# Nanobody mutations against ribosomal protein bS6

The target was the small ribosomal subunit protein bS6 from Aquificota.

Target sequence: MRYYELVFVLKPTLTEEEISSKVESVQSLITSNGGEIYNFEKWGRKELAYPIQNFNSGYYFIINFKTENYELPSKLEYNLRLDEDVIRFLAFKTKPPKKEEVKEETSAEKVEAAE

Starting nanobody (VHH), numbered sequentially like the target: EVQLVESGGGLVQPGGSLRLSCAASGRTSSIFKMAWFRQAPGQEREFVAGINIIAAVLLYADSVRGRFTNSRDNSKNTLYLQMNSLRAEDTAVYYCAATSSIGGPFRFTVANMEYWGQGTLVTVSS

Computed backbone of the complex, before any changes:
């Protein structure tokens, strides 16, 4: 079992409906290929630290998933690279979550100071 | 090993501006997040502004949003904090911090930071 975090960023020009449809397709790609999603975060529209494809902002999402299919991160990256609405993505291996950190998705929020 | 050196602090009147710099040297190729924290007398360090270099994230504390601008010079491994419309409550020692931790692209906590500068004092006083 390996744990992963996917960060992906959608074009700021998408409608809410287009965003919802894209998010669902990414989630389905993960679950259809042996991934189990245990956390999903919508961070909303954020200013980019530097321009990407001439955009200065984007919609940020985080998906935490676990899988026994160790080819899943590569397959996910391959599909996201071909998706014209996805302007940025990264998938990386993470530590298993602590029980109290598994939560429902939340709205974008301010940076917190935490231990 | 990574070393961080802050500069640009000083005395300024309310409403004034300062620009802080944080120069990173050493094994900087593994640095994924950089941030500014500040500490007023008798207070704990608090987050001010951060950048996740890999995810292209910029975040600000609510108390500084719209007044401070965080930016990075990719070619110099230098983080800048432009501070405008300064207020007395902005008086603090400002610290630059960095980490090689990828996790939590929007999380900038004291516990998450591996490297710290020695700080630069900003005093806002009439």
């Amino acid at each position: 079992m390996r744990y992963y975090e996917l960060v992906f960023v959608l074009k700021p020009t998408l409608t809410e409906e287009e965003i919802s449809s894209k998010v669902e397709s990414v989630q389905s790609l993960i679950t259809s290929n042996g991934g189990e999603i245990y956390n999903f975060e919508k961070w909303g529209r954020k200013e980019l630290a530097y321009p990407i494809q001439n955009f200065n902002s984007g919609y940020y999402f985080i998906i935490n998933f676990k899988t026994e299919n160790y080819e899943l991160p590569s397959k996910l990256e391959y599909n996201l690279r071909l998706d014209e609405d996805v302007i940025r993505f990264l998938a990386f291996k993470t530590k298993p979550p602590k029980k109290e950190e598994v939560k429902e998705e939340t709205s974008a929020e301010k940076v917190e100071a935490a231990e | 090993e990574v070393q961080l050196v802050e500069s640009g602090g000083g005395l300024v009147q309310p409403g004034g501006s300062l620009r802080l710099s944080c120069a990173a040297s050493g094994r900087t190729s593994s640095i994924f997040k950089m941030a500014w924290f500040r500490q007023a007398p008798g207070q704990e360090r608090e987050f001010v502004a951060g950048i996740n270099i890999i995810a292209a994230v910029l975040l600000y504390a609510d108390s500084v949003r719209g007044r401070f601008t965080n930016s990075r010079d990719n070619s110099k491994n230098t983080l800048y904090l432009q501070m405008n419309s300064l207020r007395a409550e902005d008086t603090a020692v400002y610290y630059c911090a960095a980490t090689s931790s990828i996790g939590g692209p929007f999380r900038f906590t004291v516990a998450n930071m591996e490297y710290w500068g020695q700080g630069t004092l900003v005093t806002v006083s009439s």

All structures and binding outcomes described here were predicted by computer, not measured.

## Step 1: p.Ala55Tyr and p.Leu58Met

In the nanobody's CDR2, the Ala55 backbone hydrogen-bonded to target Tyr60, while Leu58 lay against target Glu47 and Ala49. With both replaced, predicted affinity fell sharply, and the starting design remained the baseline. The variant could not be placed reliably. Tyrosine may have been too bulky, but its effect was inseparable from the methionine's.

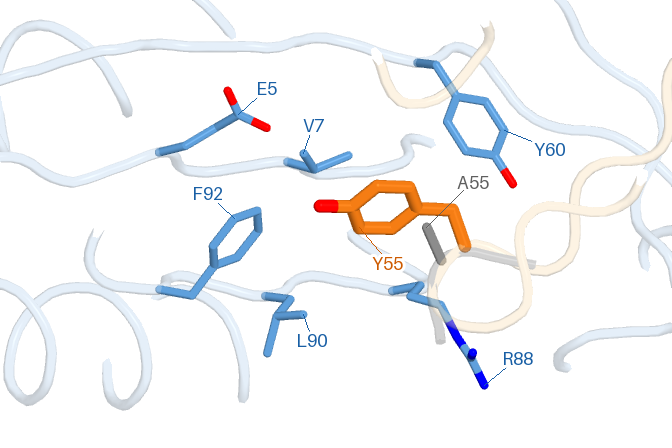
The p.Ala55Tyr site, with the old side chain gray, the new one orange, and target residues, including Val7, Tyr60 and Leu90, blue. Each close-up shows one of several predicted models, with close polar atoms joined by dashes; only those that persist from model to model count as bonds in the text.

## Step 2: p.Gly103Ile

Gly103, in CDR3, only grazed target Phe92. The isoleucine variant came out far behind in the prediction and was dropped. Its binding position was uncertain; a branched side chain may have restricted a turn that relied on glycine's flexibility.

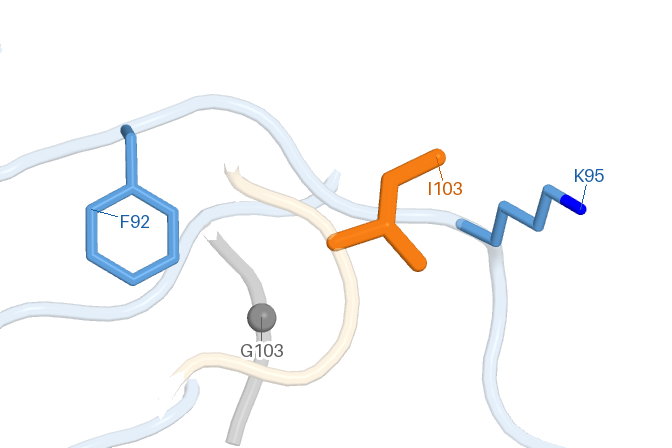
Close-up of p.Gly103Ile with target Phe92 and Lys95.

## Step 3: p.Ile54Leu and p.Phe106Asn

Ile54, in CDR2, touched target Leu90 and made a backbone hydrogen bond to target Arg88. Phe106, in CDR3, rested on target Trp43, Tyr60 and Ile62. The modelled interface deteriorated greatly, so neither mutation was kept. No dependable arrangement emerged. Small, polar asparagine probably covered this hydrophobic patch poorly, although Leu54 may also have contributed.

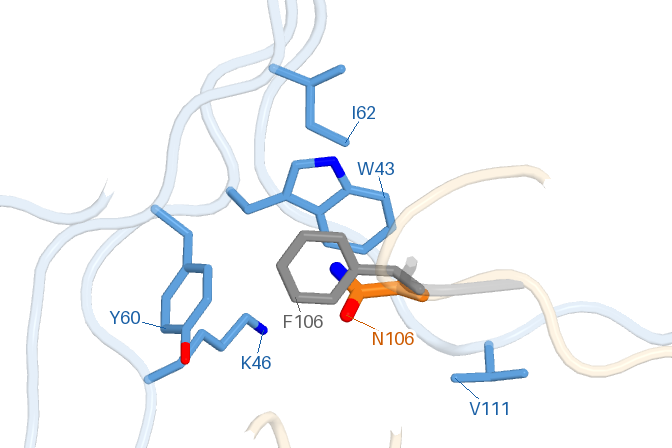
The p.Phe106Asn site, with the variant laid onto the earlier pose beside target Trp43, Tyr60 and Ile62.

## Step 4: p.Gly104Pro

CDR3 residue Gly104 made only marginal contact with target Glu5. With proline there, predicted affinity decreased, and the baseline stood. The complex was too uncertain to assign contacts. Proline restricts the backbone, perhaps into a shape unsuited to the way this baseline sat on the target.

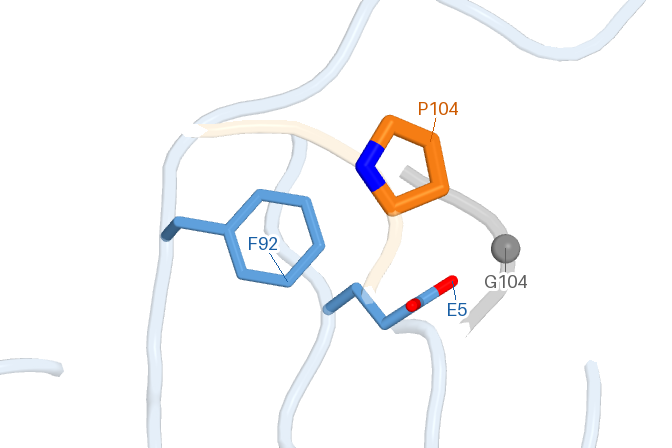
Close-up of p.Gly104Pro with target Glu5 and Phe92.

## Step 5: p.Ile53Val and p.Phe106Tyr

The backbone of CDR2 residue Ile53 hydrogen-bonded to target Tyr50, and Phe106 covered target Trp43, Tyr60 and Ile62. These mutations were expected to reduce affinity substantially and were discarded. The model settled on no trustworthy orientation. Burying tyrosine's hydroxyl may have been costly, but neither change was tested alone.

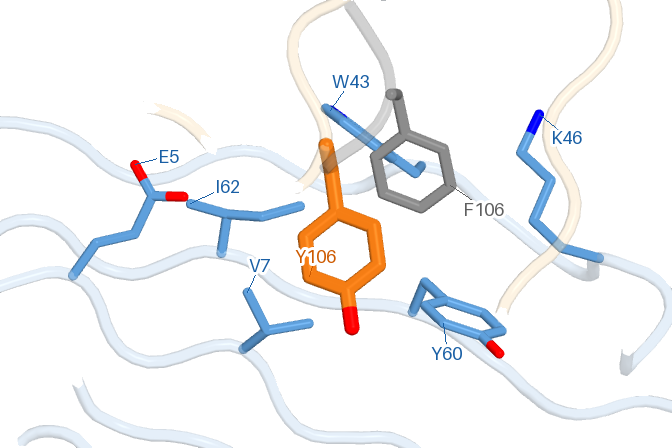
Close-up of p.Phe106Tyr with target residues including Trp43, Tyr60 and Ile62.

## Step 6: p.Ala55Leu and p.Phe106Leu

Ala55 offered its backbone hydrogen bond to target Tyr60, and Phe106 contacted target Trp43, Tyr60 and Ile62. Predicted affinity rose, and the double mutant became the baseline.

Leu55 kept the hydrogen bond and reached target Val7, Phe89 and Leu90, while Leu106 retained Trp43 and Ile62. The nanobody shifted: its Leu59 met target Trp43, and its Pro105 left target Val7 and Ile62 for Phe92. Better coverage of the hydrophobic strands plausibly explained the gain, though neither leucine could be credited alone.

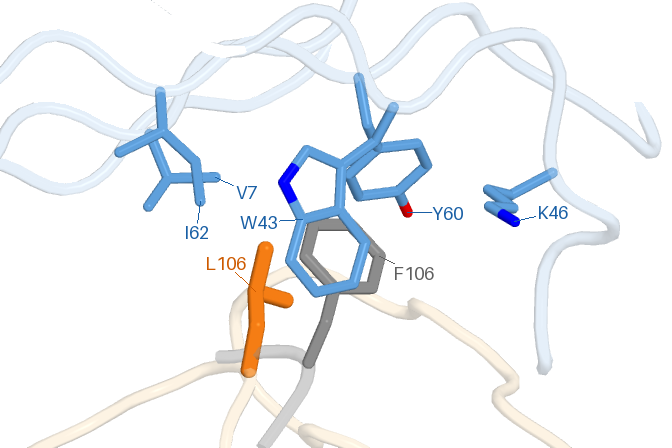
Close-up of p.Phe106Leu with target residues including Val7, Trp43 and Ile62.

## Step 7: p.Leu55Phe

Leu55 nestled against target Val7, Phe89 and Leu90, its backbone bonded to target Tyr60. Phenylalanine brought a steep fall in predicted affinity, so leucine stayed. Phe55 preserved these contacts and added target Arg88, so the contacts did not explain the loss. Possibly the rigid ring fitted the space poorly.

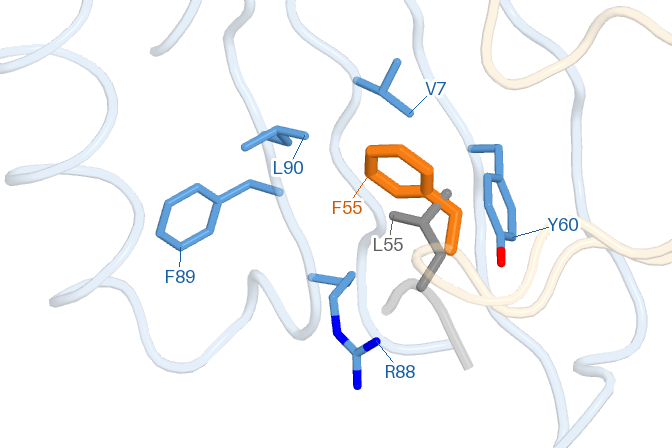
Close-up of p.Leu55Phe with target Val7, Tyr60, Arg88, Phe89 and Leu90.

## Step 8: p.Leu55Gln and p.Pro105Asn

Leu55 contacted target Val7, Phe89 and Leu90, and Pro105 of CDR3 leaned on target Phe92. The variant finished far behind the baseline in the prediction and was set aside. Its placement was unreliable. Both mutations brought amides to nonpolar surfaces, where they may have lacked hydrogen-bonding partners.

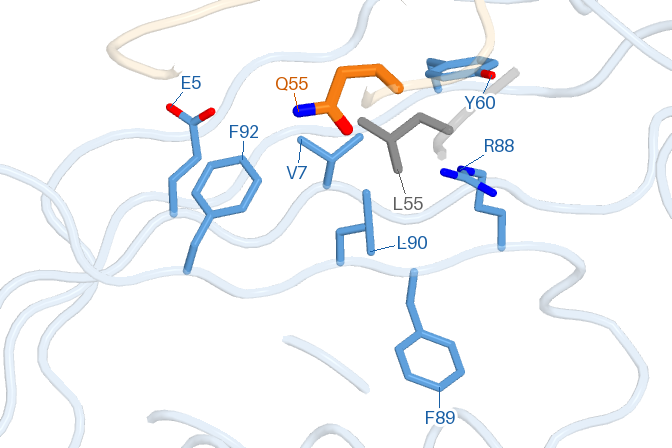
Close-up of p.Leu55Gln with target residues including Val7, Phe89 and Leu90.

## Step 9: p.Ile53Leu and p.Leu55Glu

Ile53 bonded through its backbone to target Tyr50, while Leu55 occupied the patch around target Val7. Predicted affinity decreased drastically, leaving the baseline unchanged. No convincing complex was obtained. The cost of stripping water from a charged glutamate seemed the likelier cause, although Leu53 could not be excluded.

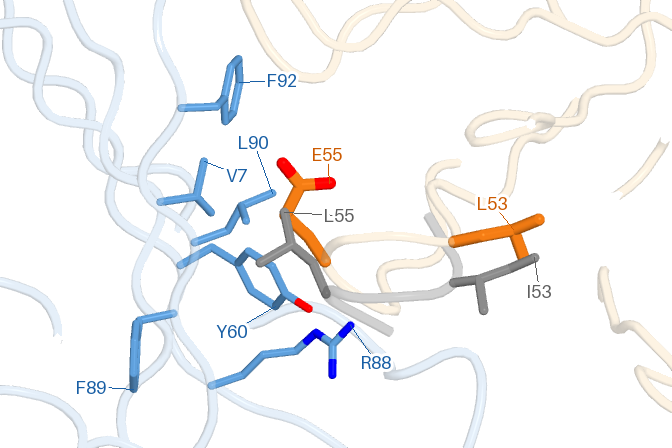
Close-up of p.Leu55Glu and p.Ile53Leu with target residues including Val7, Tyr60 and Leu90.

## Step 10: p.Ala56Ser

Ala56, in CDR2, touched target Tyr50 and shared a backbone-to-backbone hydrogen bond with target Ala49. The modelled interface deteriorated with serine, and alanine was retained.

Ser56 kept the bond to Ala49 but lost the Tyr50 contact, and the nanobody's Ile53 lost its bond to Tyr50. Elsewhere, its Leu106 gained target Tyr60, and its Arg107 met target Trp43 and formed a salt bridge with target Glu41. These gains apparently could not offset the looser hold on the Tyr50 loop.

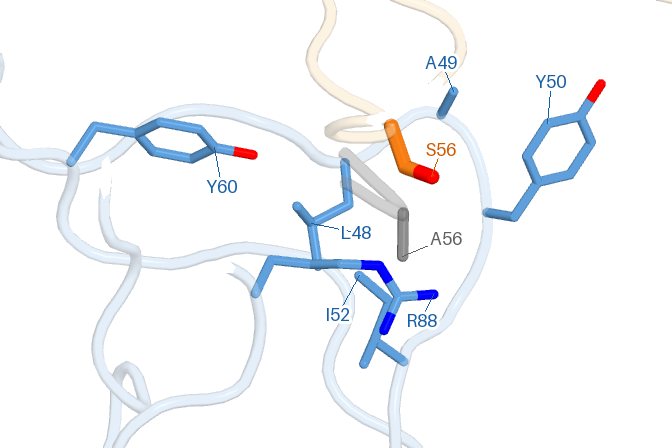
Close-up of p.Ala56Ser with target residues including Leu48, Ala49 and Tyr50.

## Step 11: p.Val57Ala

CDR2 residue Val57 lay against target Tyr60 and hydrogen-bonded to it through the backbone. Predicted affinity increased, and the mutation joined the baseline. Ala57 still touched Tyr60 but lost the bond, so the contacts offered no clear explanation. A smaller side chain may have eased crowding.

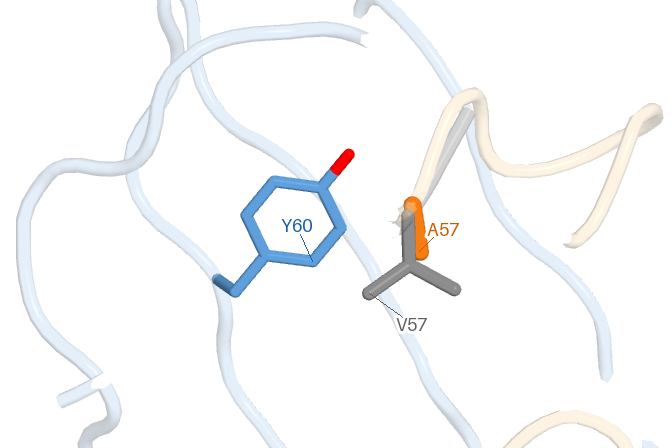
The p.Val57Ala site beside target Tyr60, with the old binder laid onto the new pose.

## Step 12: p.Gly104Pro

Gly104 now just brushed target Phe92. The proline variant came out ahead in the prediction and became the baseline. Pro104 rested against the Phe92 ring and may also have steadied CDR3. The same mutation had lost ground in step 4, which suggested that its value depended on the intervening mutations and the shifted pose.

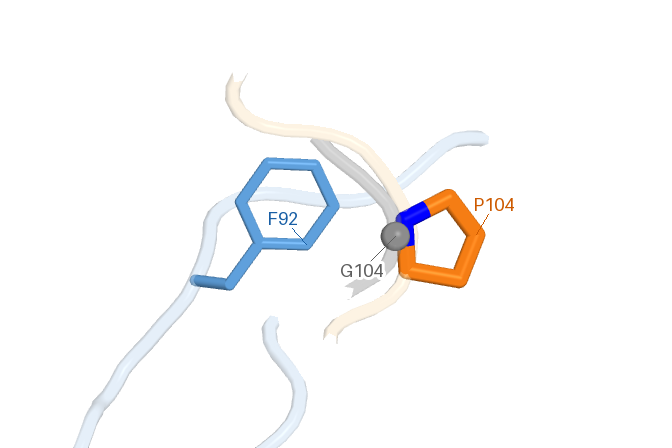
Close-up of p.Gly104Pro with target Phe92.

## Step 13: p.Leu55Asn

Leu55 still contacted target Val7, Phe89 and Leu90 and bonded to target Tyr60. Asparagine was expected to reduce affinity greatly and was not adopted. The variant had no well-defined position on the target. Since asparagine resembles leucine in shape, this single mutation suggested that the site needed nonpolar character.

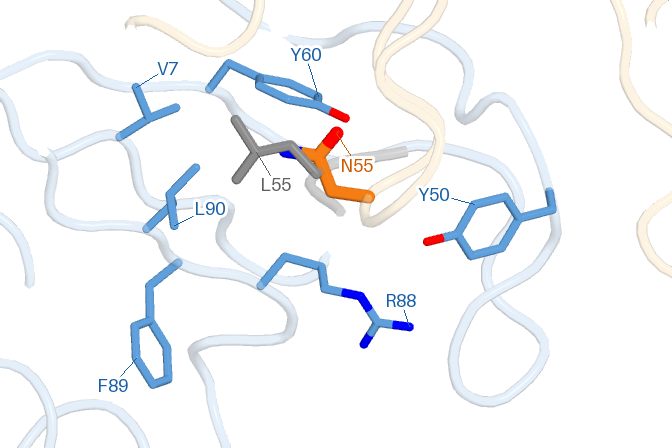
The p.Leu55Asn site, with the variant laid onto the earlier pose near target Val7, Phe89 and Leu90.

## Step 14: p.Leu59Ile and p.Ile102Phe

Leu59 in CDR2 touched target Trp43, and Ile102 in CDR3 touched target Phe92. Predicted affinity was essentially unchanged, and the baseline was kept. Each replacement held its predecessor's contact, suggesting that these positions tolerated different hydrophobic shapes, unless opposing effects cancelled.

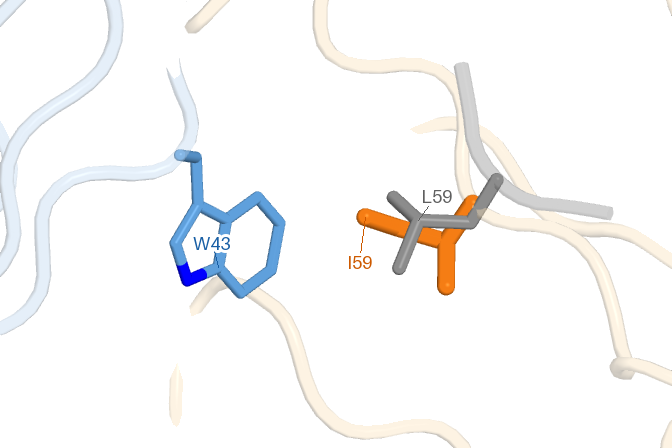
Close-up of p.Leu59Ile with target Trp43.

## Step 15: p.Ile54Val and p.Ala57Gly

Ile54 made a backbone hydrogen bond to target Arg88, and Ala57 sat against target Tyr60. With both shortened, predicted affinity fell, and the pair was discarded.

Val54 kept its bond, while Gly57 exchanged packing for a backbone bond to Tyr60. The nanobody's Leu58 gained target Glu47, but its Leu55 lost target Leu90 and its Leu106 lost target Val7 and Ile62. Either mutation might have loosened this hydrophobic packing.

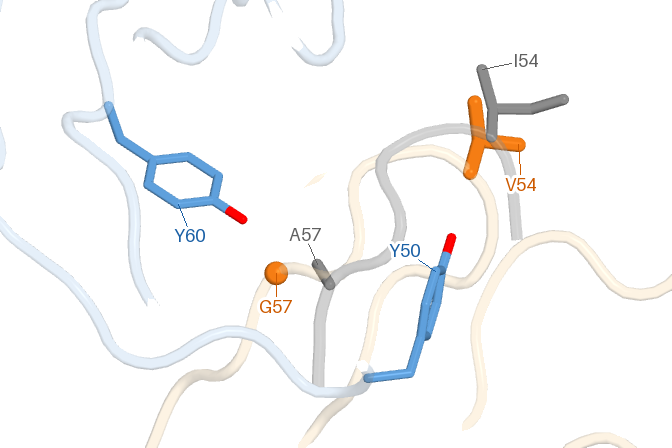
Close-up of p.Ile54Val and p.Ala57Gly with target Tyr50 and Tyr60.

## Step 16: p.Pro105Phe and p.Leu106Gln

Pro105 contacted target Leu90 and Phe92, while Leu106 covered target Val7, Trp43 and Ile62. The variant came out about level in the prediction and did not replace the baseline.

Phe105 lay against target Val7, Trp43, Tyr60 and Ile62, with a backbone bond to target Glu5. Gln106 retained only Trp43, and the nanobody's Phe32 lost target Leu90. Phenylalanine appeared to take over leucine's patch, which may have made a polar residue at 106 tolerable.

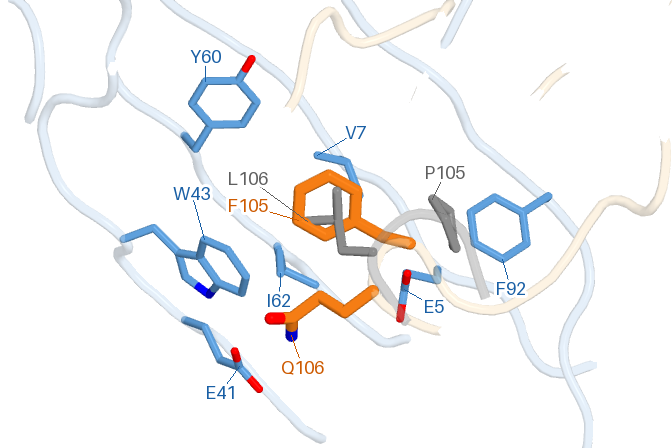
Close-up of p.Pro105Phe and p.Leu106Gln with target residues including Val7, Trp43 and Ile62.

## Step 17: p.Pro105Leu

Pro105 rested on target Leu90 and Phe92. Leucine left predicted affinity much the same, so proline stayed. Leu105 kept those contacts and added target Val7; the extra packing may have been offset by a more flexible loop.

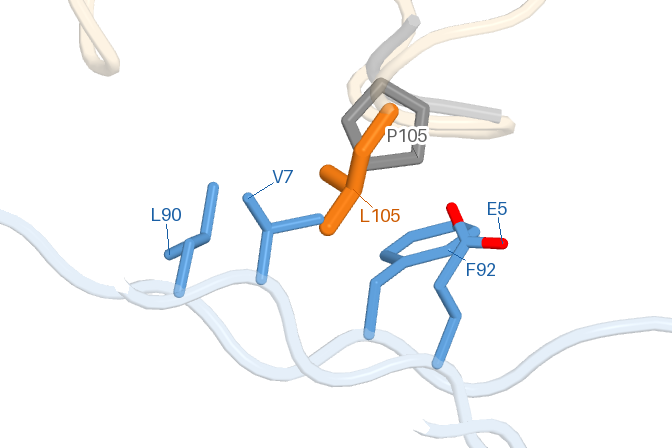
Close-up of p.Pro105Leu with target Glu5, Val7, Leu90 and Phe92.

## Step 18: p.Ile53Phe

Ile53 engaged target Tyr50 through a backbone hydrogen bond. The modelled interface neither improved nor deteriorated appreciably, and the baseline stood. Phe53 preserved the bond, consistent with a role played mainly by the backbone. The nanobody's Arg65 also came near the like-charged target Lys46, without evident net cost.

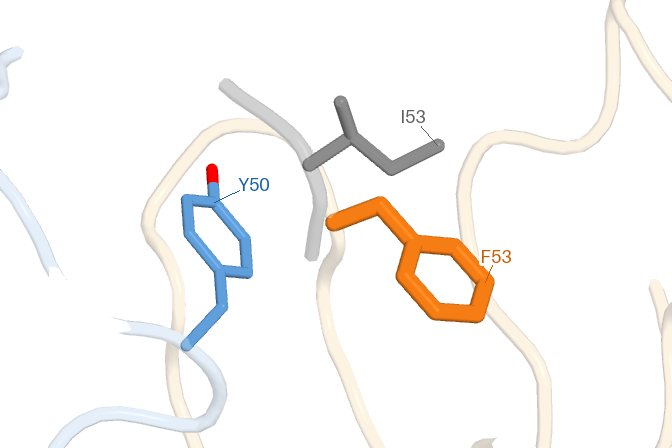
Close-up of p.Ile53Phe with target Tyr50.

## The final design and the target's preferences

The best design was the baseline from step 12, carrying p.Ala55Leu, p.Val57Ala, p.Gly104Pro and p.Phe106Leu. It came out far ahead of the starting nanobody in the prediction, although its modelled interface was only moderately certain.

Final sequence: EVQLVESGGGLVQPGGSLRLSCAASGRTSSIFKMAWFRQAPGQEREFVAGINIILAALLYADSVRGRFTNSRDNSKNTLYLQMNSLRAEDTAVYYCAATSSIGPPLRFTVANMEYWGQGTLVTVSS

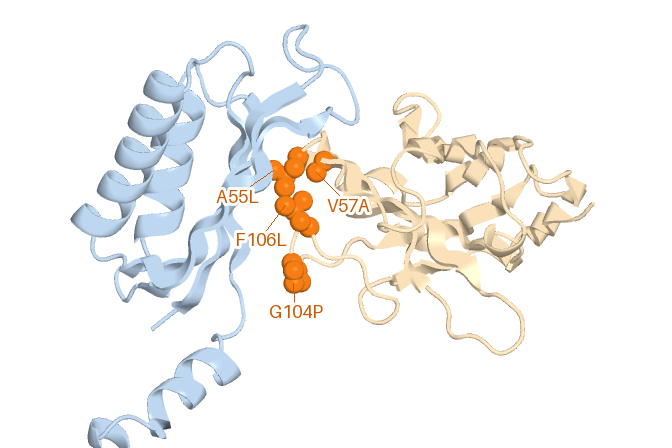
The whole final complex, with the target pale blue, the binder pale orange, and side chains differing from the start as orange spheres.

The predictions favored nonpolar coverage of the target's strands. At nanobody position 55, facing target Val7, Phe89 and Leu90, they preferred leucine; every aromatic, polar or charged replacement belonged to a much poorer variant. The target's Val7, Trp43 and Ile62 patch called for a hydrophobic partner, either Leu106 or, apparently, Phe105. Target Phe92 suited nonpolar residues at 102 and 105, and proline at 104 once the other mutations were in place.

In CDR2, the models favored preserving backbone hydrogen bonds from positions 53 to 56 to target Ala49, Tyr50, Tyr60 and Arg88, with small, nonpolar alanines at 56 and 57. Positions 53, 59 and 102 accepted the alternative hydrophobic residues tried late in the series. The predictions argued against serine at 56, isoleucine in place of Gly103, shortening 54 and 57 together, and polar groups on the hydrophobic strands without a neighboring residue to supply the lost packing.